The target is a gammaproteobacterial protein with a lysozyme inhibitor LprI-like N-terminal domain, and its sequence may cover just one domain: MQANAKNKPMYKTITLCGMQKTMVKKSQCLDIVVENIDRELQTWVNNQTFALEELAIKTGRGSALSLFKRSQSAFIKYREDNCRWQYLAVSAGHTATIVYKKCYIMLAKNRIKELSHIEKE

The starting minibinder has 91 residues: DSEEARAFLEYIQNQVESFPKKNQRIFHGIVMIVLRGDDDFDVDAAIDNEPDFSESEKKLLKKLARKVRREVSDDLKKELLEEFRAEIKED

The two are predicted to dock like this:
Amino acid sequence: MQANAKNKPMYKTITLCGMQKTMVKKSQCLDIVVENIDRELQTWVNNQTFALEELAIKTGRGSALSLFKRSQSAFIKYREDNCRWQYLAVSAGHTATIVYKKCYIMLAKNRIKELSHIEKE
Amino acid sequence: DSEEARAFLEYIQNQVESFPKKNQRIFHGIVMIVLRGDDDFDVDAAIDNEPDFSESEKKLLKKLARKVRREVSDDLKKELLEEFRAEIKED
């Protein structure tokens, strides 16, 4: 917790954000989680991209790299559409942004899990 | 060749663009040490021991640092050091 804890984001999870007393504070907490998870996801994407670029150089074939890039683009589009319709399905107000952000974070976490499993190999 | 150095610097910077600015600066410092040609510098240990780096960041940074050490000629090292120093001054 020592030096590393002082640099950690204040809120790390949807669960911790749910403990906030107001919807405004819950939404602000989730913004921090979104920012952190975007960075984490992009870093795993870059890890996989690097490995596939090296493979393309070694083999002279870039098809795995191209398909990975398309799969990531498809994920981003899917996440936006999937979370936006849930946002629109609830009436206006603070609840809609909470619904969107929770959806966004959960889908990003699932994608990170997929990508980090590949890196174990 | 200064065009080659700028292209390589841009490649490295793009890989870490998503990192917190603090983490980018720490990594830039590590790369400068590698570029100065100190073969005794244990770059993997420096990355592993950095408390600000996450697991995903450590993995990527080790790959990048090994690429720098592997692919950068002595002549290119000088040019890259100048480009990295210029970038740090602007930040």

The site centres on a helical stretch of the target from Arg39 to Glu54, with Glu119 alongside. It offers the aromatic rings of Trp44 and Phe50 amid polar and acidic side chains. The binder meets it with helix 4, helix 1 and the loop after helix 1. All structures and binding effects here are predicted, not measured. Mutations always refer to the binder.

## Mutant 1

S18T, D52N and K67L come together. The binder's Ser18 rests against target Gln42, Asp52 grazes target Asn7, and Lys67 lies on target Phe50 while pairing with Glu54. Is this a weaker or stronger partner?

Much weaker, the prediction says, with no reliable binding arrangement. Leucine cannot form a salt bridge, which may matter, but the blame cannot be divided among the mutations.

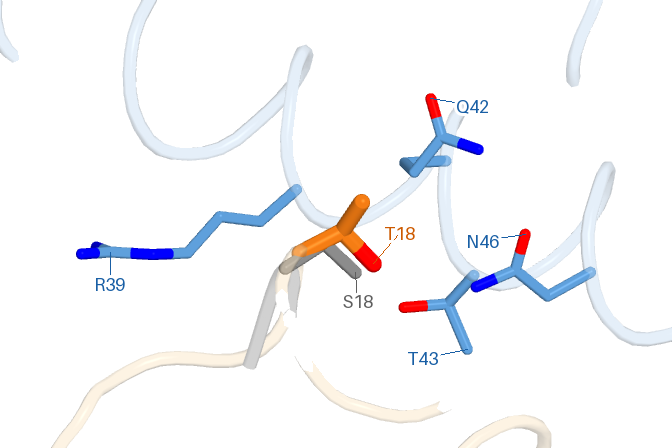
S18T overlaid on the earlier pose near target Arg39, Gln42, Thr43 and Asn46, with the old side chain gray, the new one orange and target residues blue. The close-ups each come from a single predicted structure, whose polar contacts are dashed; the text follows the consensus of the predictions, so the two can differ.

## Mutant 2

Next come Q15M and S56P. Gln15 makes a backbone hydrogen bond with target Asn46. Ser56, early in helix 4, hydrogen-bonds to target Glu40, touches Thr43 and Trp44, and has a backbone bond with Asn47. Is this an improvement over the starting design?

Yes, a large predicted improvement, and it becomes the running best. Met15 keeps its backbone bond and adds packing against Asn46. Pro56 gives up Glu40 but holds the other contacts. Proline suits the start of a helix and stacks well on tryptophan, so it may help, though either mutation could supply the gain.

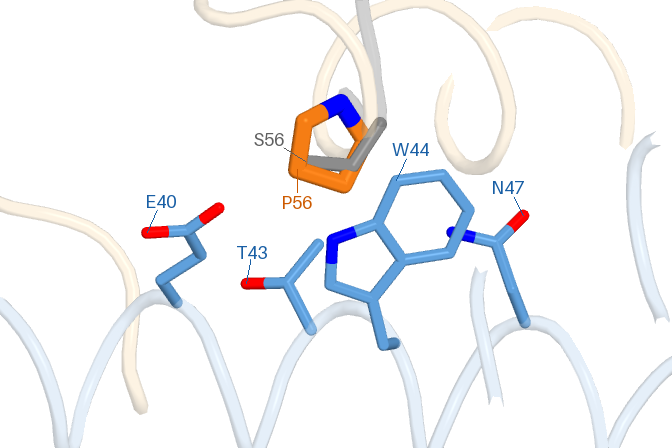
S56P beside target Glu40, Thr43, Trp44 and Asn47.

## Mutant 3

Pro56 sits against target Thr43 and Trp44, Leu64 against Phe50, and Arg70 pairs with Glu54. Imagine the running best with P56G, L64Q and R70I. How would its affinity compare?

Far lower, by prediction, and its placement becomes uncertain. Glycine removes a packing surface, glutamine puts a polar group by an aromatic ring, and isoleucine removes a charge. Any of these could hurt.

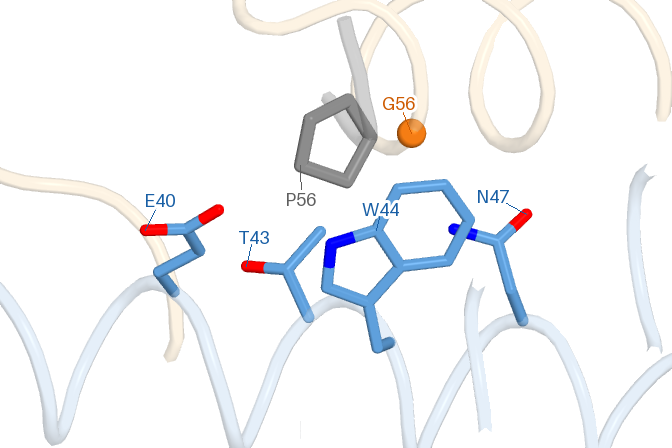
P56G overlaid on the earlier pose near target Glu40, Thr43, Trp44 and Asn47.

## Mutant 4

The binder's Phe19 leans on target Thr43, which Glu57 only brushes. Do F19H and E57T leave affinity intact?

No, predicted affinity drops sharply, and no dependable pose emerges. Histidine is smaller and more polar than phenylalanine, while threonine is a poor helix former, so either could unsettle this patch.

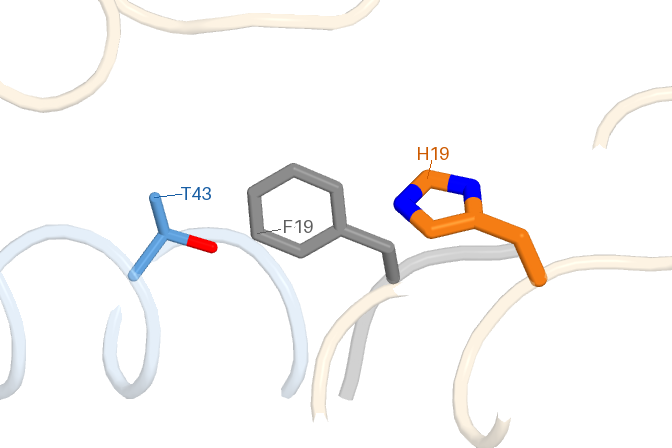
F19H overlaid on the earlier pose beside target Thr43.

## Mutant 5

Tyr11 hydrogen-bonds to target Glu53, and Glu57 skims Thr43. Leu60 nestles against target Asn46 and Asn47, with a backbone bond to the latter. Do Y11F, E57I and L60F do anything to binding?

Yes, they are predicted to weaken it greatly, leaving no trustworthy pose. Phe11 lacks the hydroxyl that reached Glu53, and a ring at position 60 may crowd the middle of the interface.

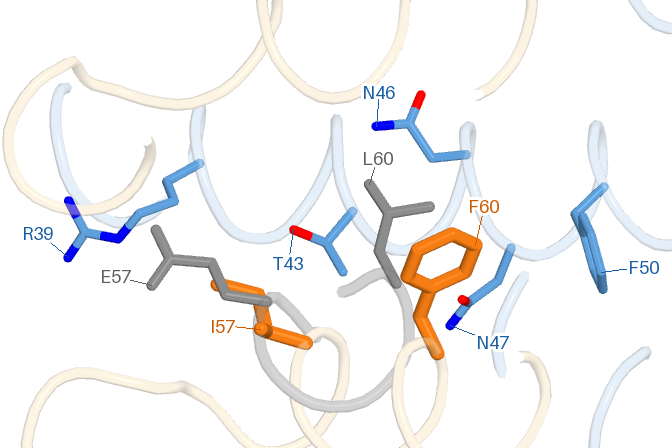
L60F and E57I near target Arg39, Thr43, Asn46, Asn47 and Phe50.

## Mutant 6

Now take F19W, F53K and K67M. Phe19 contacts target Thr43, the binder's loop residue Phe53 has no lasting target contact, and Lys67 spans target Phe50 and Glu54. Is this partner weaker or stronger?

Far weaker, it appears from the prediction, which cannot place it with confidence. Methionine keeps a long nonpolar chain but, like leucine earlier, lacks the charge for Glu54. Tryptophan's bulk or a disturbed loop could also be responsible.

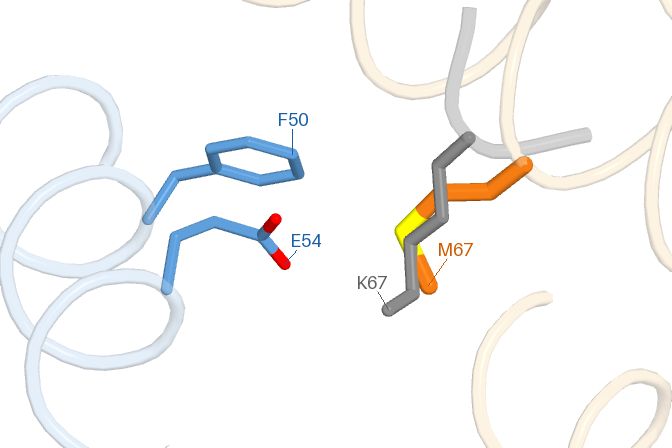
K67M overlaid on the earlier pose near target Phe50 and Glu54.

## Mutant 7

Phe53 makes no steady contact with the target, while Glu55 lies against its Trp44 and Leu64 against its Phe50. Do F53W, E55Y and L64I improve on the running best?

No, they are a large predicted step backward, with no settled pose. Tryptophan and tyrosine add bulk, and isoleucine branches closer to the backbone than leucine, so poor fit is a possible cause.

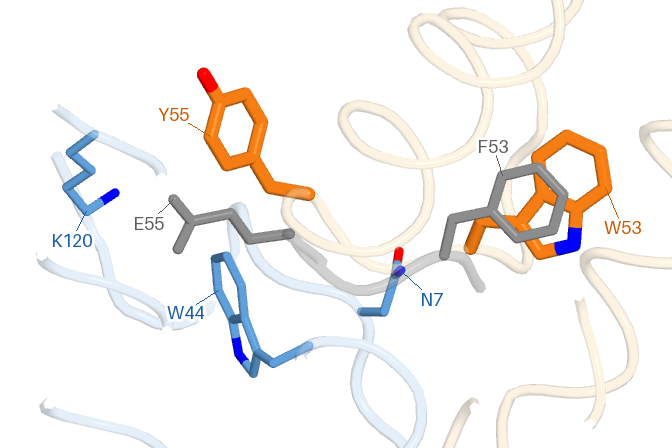
F53W and E55Y overlaid on the earlier pose near target Asn7, Trp44 and Lys120.

## Mutant 8

Met15 packs against target Asn46 and has a backbone bond with it, and Arg70 forms a salt bridge with Glu54. Suppose only M15L and R70L are made. How would affinity compare?

It is predicted to be much lower, and the pose is unresolved. Both mutants that put a hydrocarbon at position 70 fare badly, suggesting that the charge matters. Leucine may also lack methionine's flexible reach.

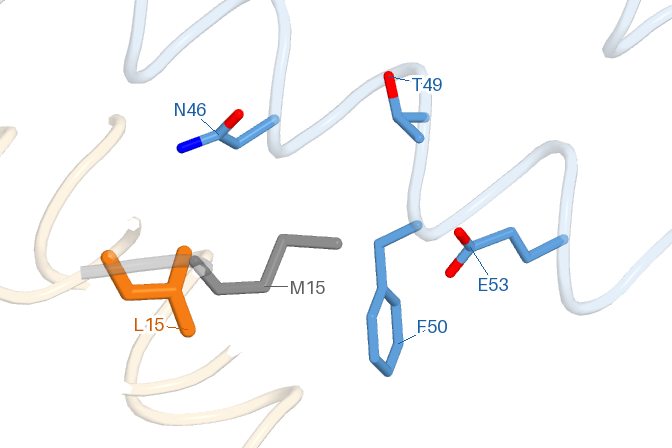
M15L near target Asn46, Thr49, Phe50 and Glu53.

## Mutant 9

The binder's Glu50 and Phe53 are loop residues without steady target contacts. Lys63 hydrogen-bonds to target Asn47, lies on Phe50 and pairs with Glu119. Does affinity survive E50P, F53L and K63N intact?

No, predicted affinity falls, though less steeply than in the earlier losses. Asn63 retains only the Phe50 contact, binder Lys59 loses Trp44, and the new loop residues stay clear of the target. Asparagine is probably too short to replace lysine and has no charge for Glu119, although the loop mutations may contribute.

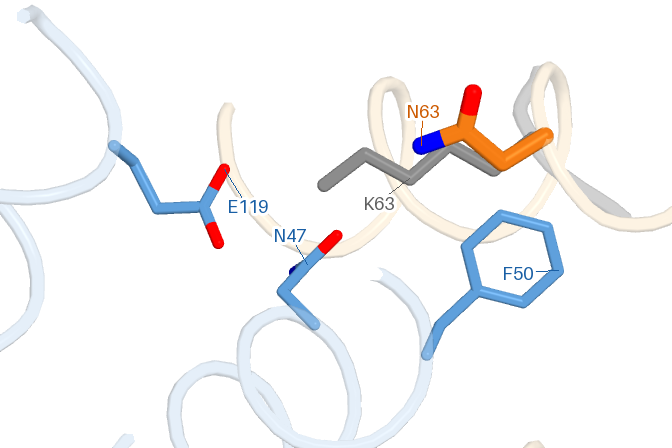
K63N near target Asn47, Phe50 and Glu119.

## Mutant 10

Phe19 touches target Thr43, and Leu60 sits against Asn46 and Asn47. Do F19K and L60Y affect binding at all?

Yes, predicted binding weakens severely, and no convincing complex forms. Lysine brings a positive charge toward the target's Arg39 region. Tyrosine, like phenylalanine before it, may be too large for position 60.

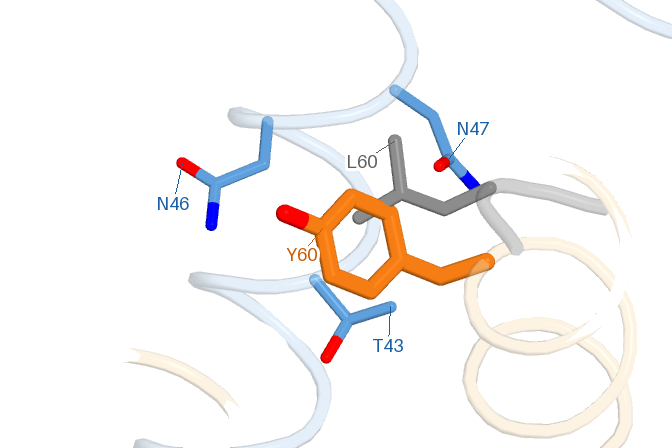
L60Y near target Thr43, Asn46 and Asn47.

## Mutant 11

Consider S18P, D52L and A65V. In the running best, Ser18 has a backbone bond with target Arg39 and rests on Gln42, while Asp52 and Ala65 have no persistent target contacts. Is the mutant a weaker or stronger partner?

Stronger, by prediction, and all three mutations carry forward. Pro18 keeps serine's contacts, and Leu52 and Val65 gain none, so contacts do not explain the result. Proline may stiffen the loop in a useful shape.

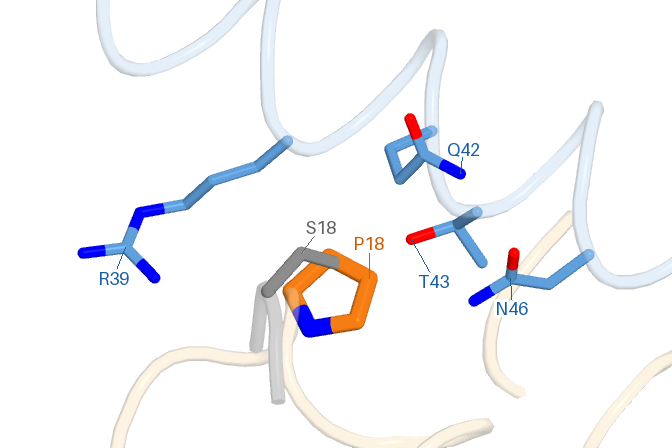
S18P near target Arg39, Gln42, Thr43 and Asn46.

## Mutant 12

Pro20 touches target Arg39, Val31 in helix 2 has no regular target contact, and Lys59 lies against target Trp44. Are P20T, V31M and K59I an improvement?

Yes, a predicted improvement, giving a new running best. Thr20 still touches Arg39, and Met31 stays off the target. Ile59 packs against Asn47 and Glu119 as well as Trp44. Elsewhere, binder Glu55 gains a salt bridge with target Lys120, Lys63 gains a bond to the backbone of Asn47, and Phe19 leaves Thr43. Isoleucine may seat helix 4 more snugly, but its effect is not isolated.

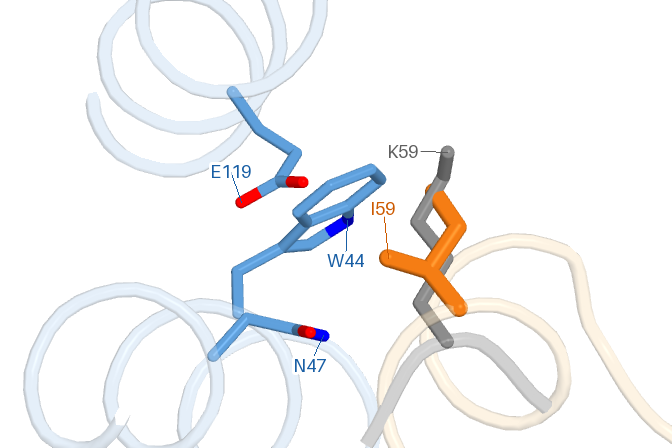
K59I near target Trp44, Asn47 and Glu119.

## Mutant 13

Phe19 now has a backbone bond with target Arg39, and Glu55 both touches Trp44 and pairs with Lys120. Picture the running best with F19Y and E55I. Where would its affinity stand?

Far lower, the model predicts. Tyr19 only grazes Arg39 and Thr43. Ile55 keeps Trp44 but loses the salt bridge, and Lys63 loses its bond to the Asn47 backbone. These lost polar links probably account for some of the drop.

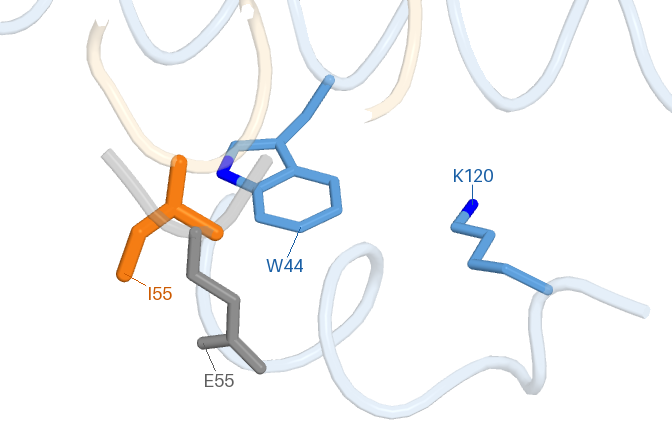
E55I near target Trp44 and Lys120.

## Mutant 14

The binder's Glu50 and Pro51, in a loop, and Arg85, in helix 5, have no steady target contacts. Do E50V, P51S and R85Q leave affinity intact?

Yes, predicted affinity is about the same, and the running best stays. The replacements do not engage the target either, which probably explains the tolerance.

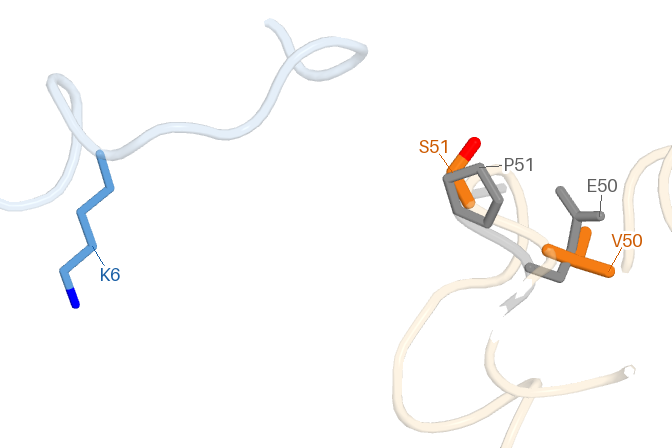
P51S and E50V near target Lys6.

## Mutant 15

Binder Gly29 and Glu50 make no lasting target contact, while Glu71 sits near the like charge of target Glu54. Do G29Q, E50V and E71D do anything to binding?

Not really, they are predicted to be neutral and are not kept. Gln29 and Val50 add no contacts. Asp71 is shorter but still negative and near Glu54, so any repulsion presumably remains.

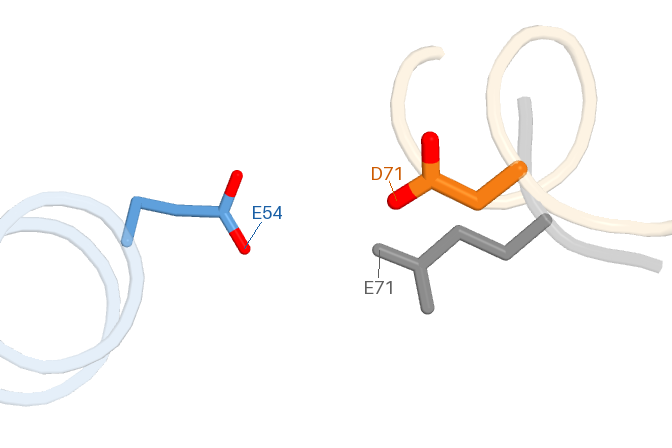
E71D beside target Glu54.

## Mutant 16

M32V in helix 2 and L76E in helix 5 replace residues with no steady hold on the target. Is this partner weaker or stronger?

Apparently neither, as predicted binding is roughly unchanged, so the running best stands. Val32 and Glu76 also remain outside the interface.

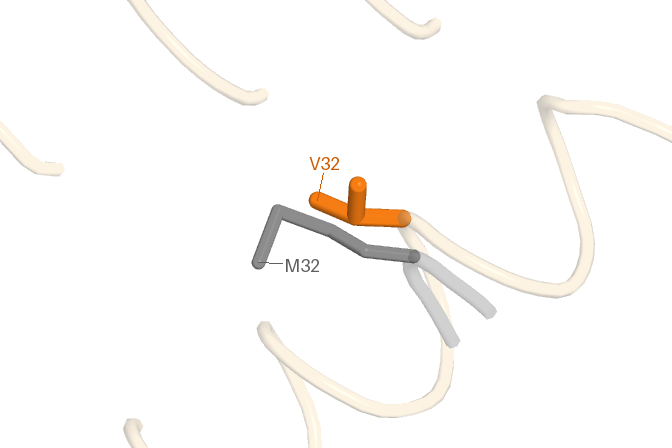
M32V, with no target residue close enough to be drawn.

## What the target asks of a binder

The best design overall is mutant 12, predicted to bind far better than the start through a confidently modelled interface. It carries Q15M, S18P, P20T, V31M, D52L, S56P, K59I and A65V: DSEEARAFLEYIQNMVEPFTKKNQRIFHGIMMIVLRGDDDFDVDAAIDNEPLFSEPEKILLKKLVRKVRREVSDDLKKELLEEFRAEIKED

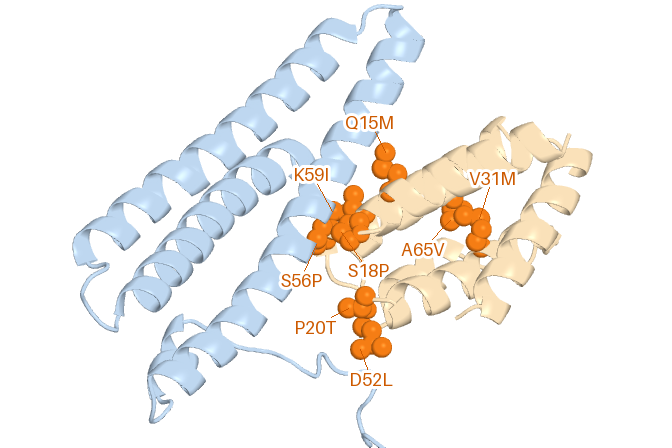
The final complex, with the target pale blue, the binder pale orange and side chains that differ from the start as orange spheres.

The predictions favor compact nonpolar side chains along binder helix 4: Pro56 and Ile59 at target Trp44, Leu60 at Asn46 and Asn47, and Leu64 at Phe50. Around these they favor complementary charges, with Lys63 for target Glu119, Lys67 and Arg70 for Glu54, and Glu55 for Lys120. From helix 1, Tyr11 and Met15 also cover Phe50, with the tyrosine hydroxyl reaching Glu53. Pro18, Phe19 and Thr20 hold the Arg39 end, partly through backbone bonds.

The predictions argue against removing those charges, placing an aromatic ring at position 60 or replacing Phe19, where histidine, tryptophan, lysine and tyrosine all appear in much poorer mutants. Several positions away from the interface tolerate change. Since every mutant combines mutations, these preferences remain inferences about individual positions.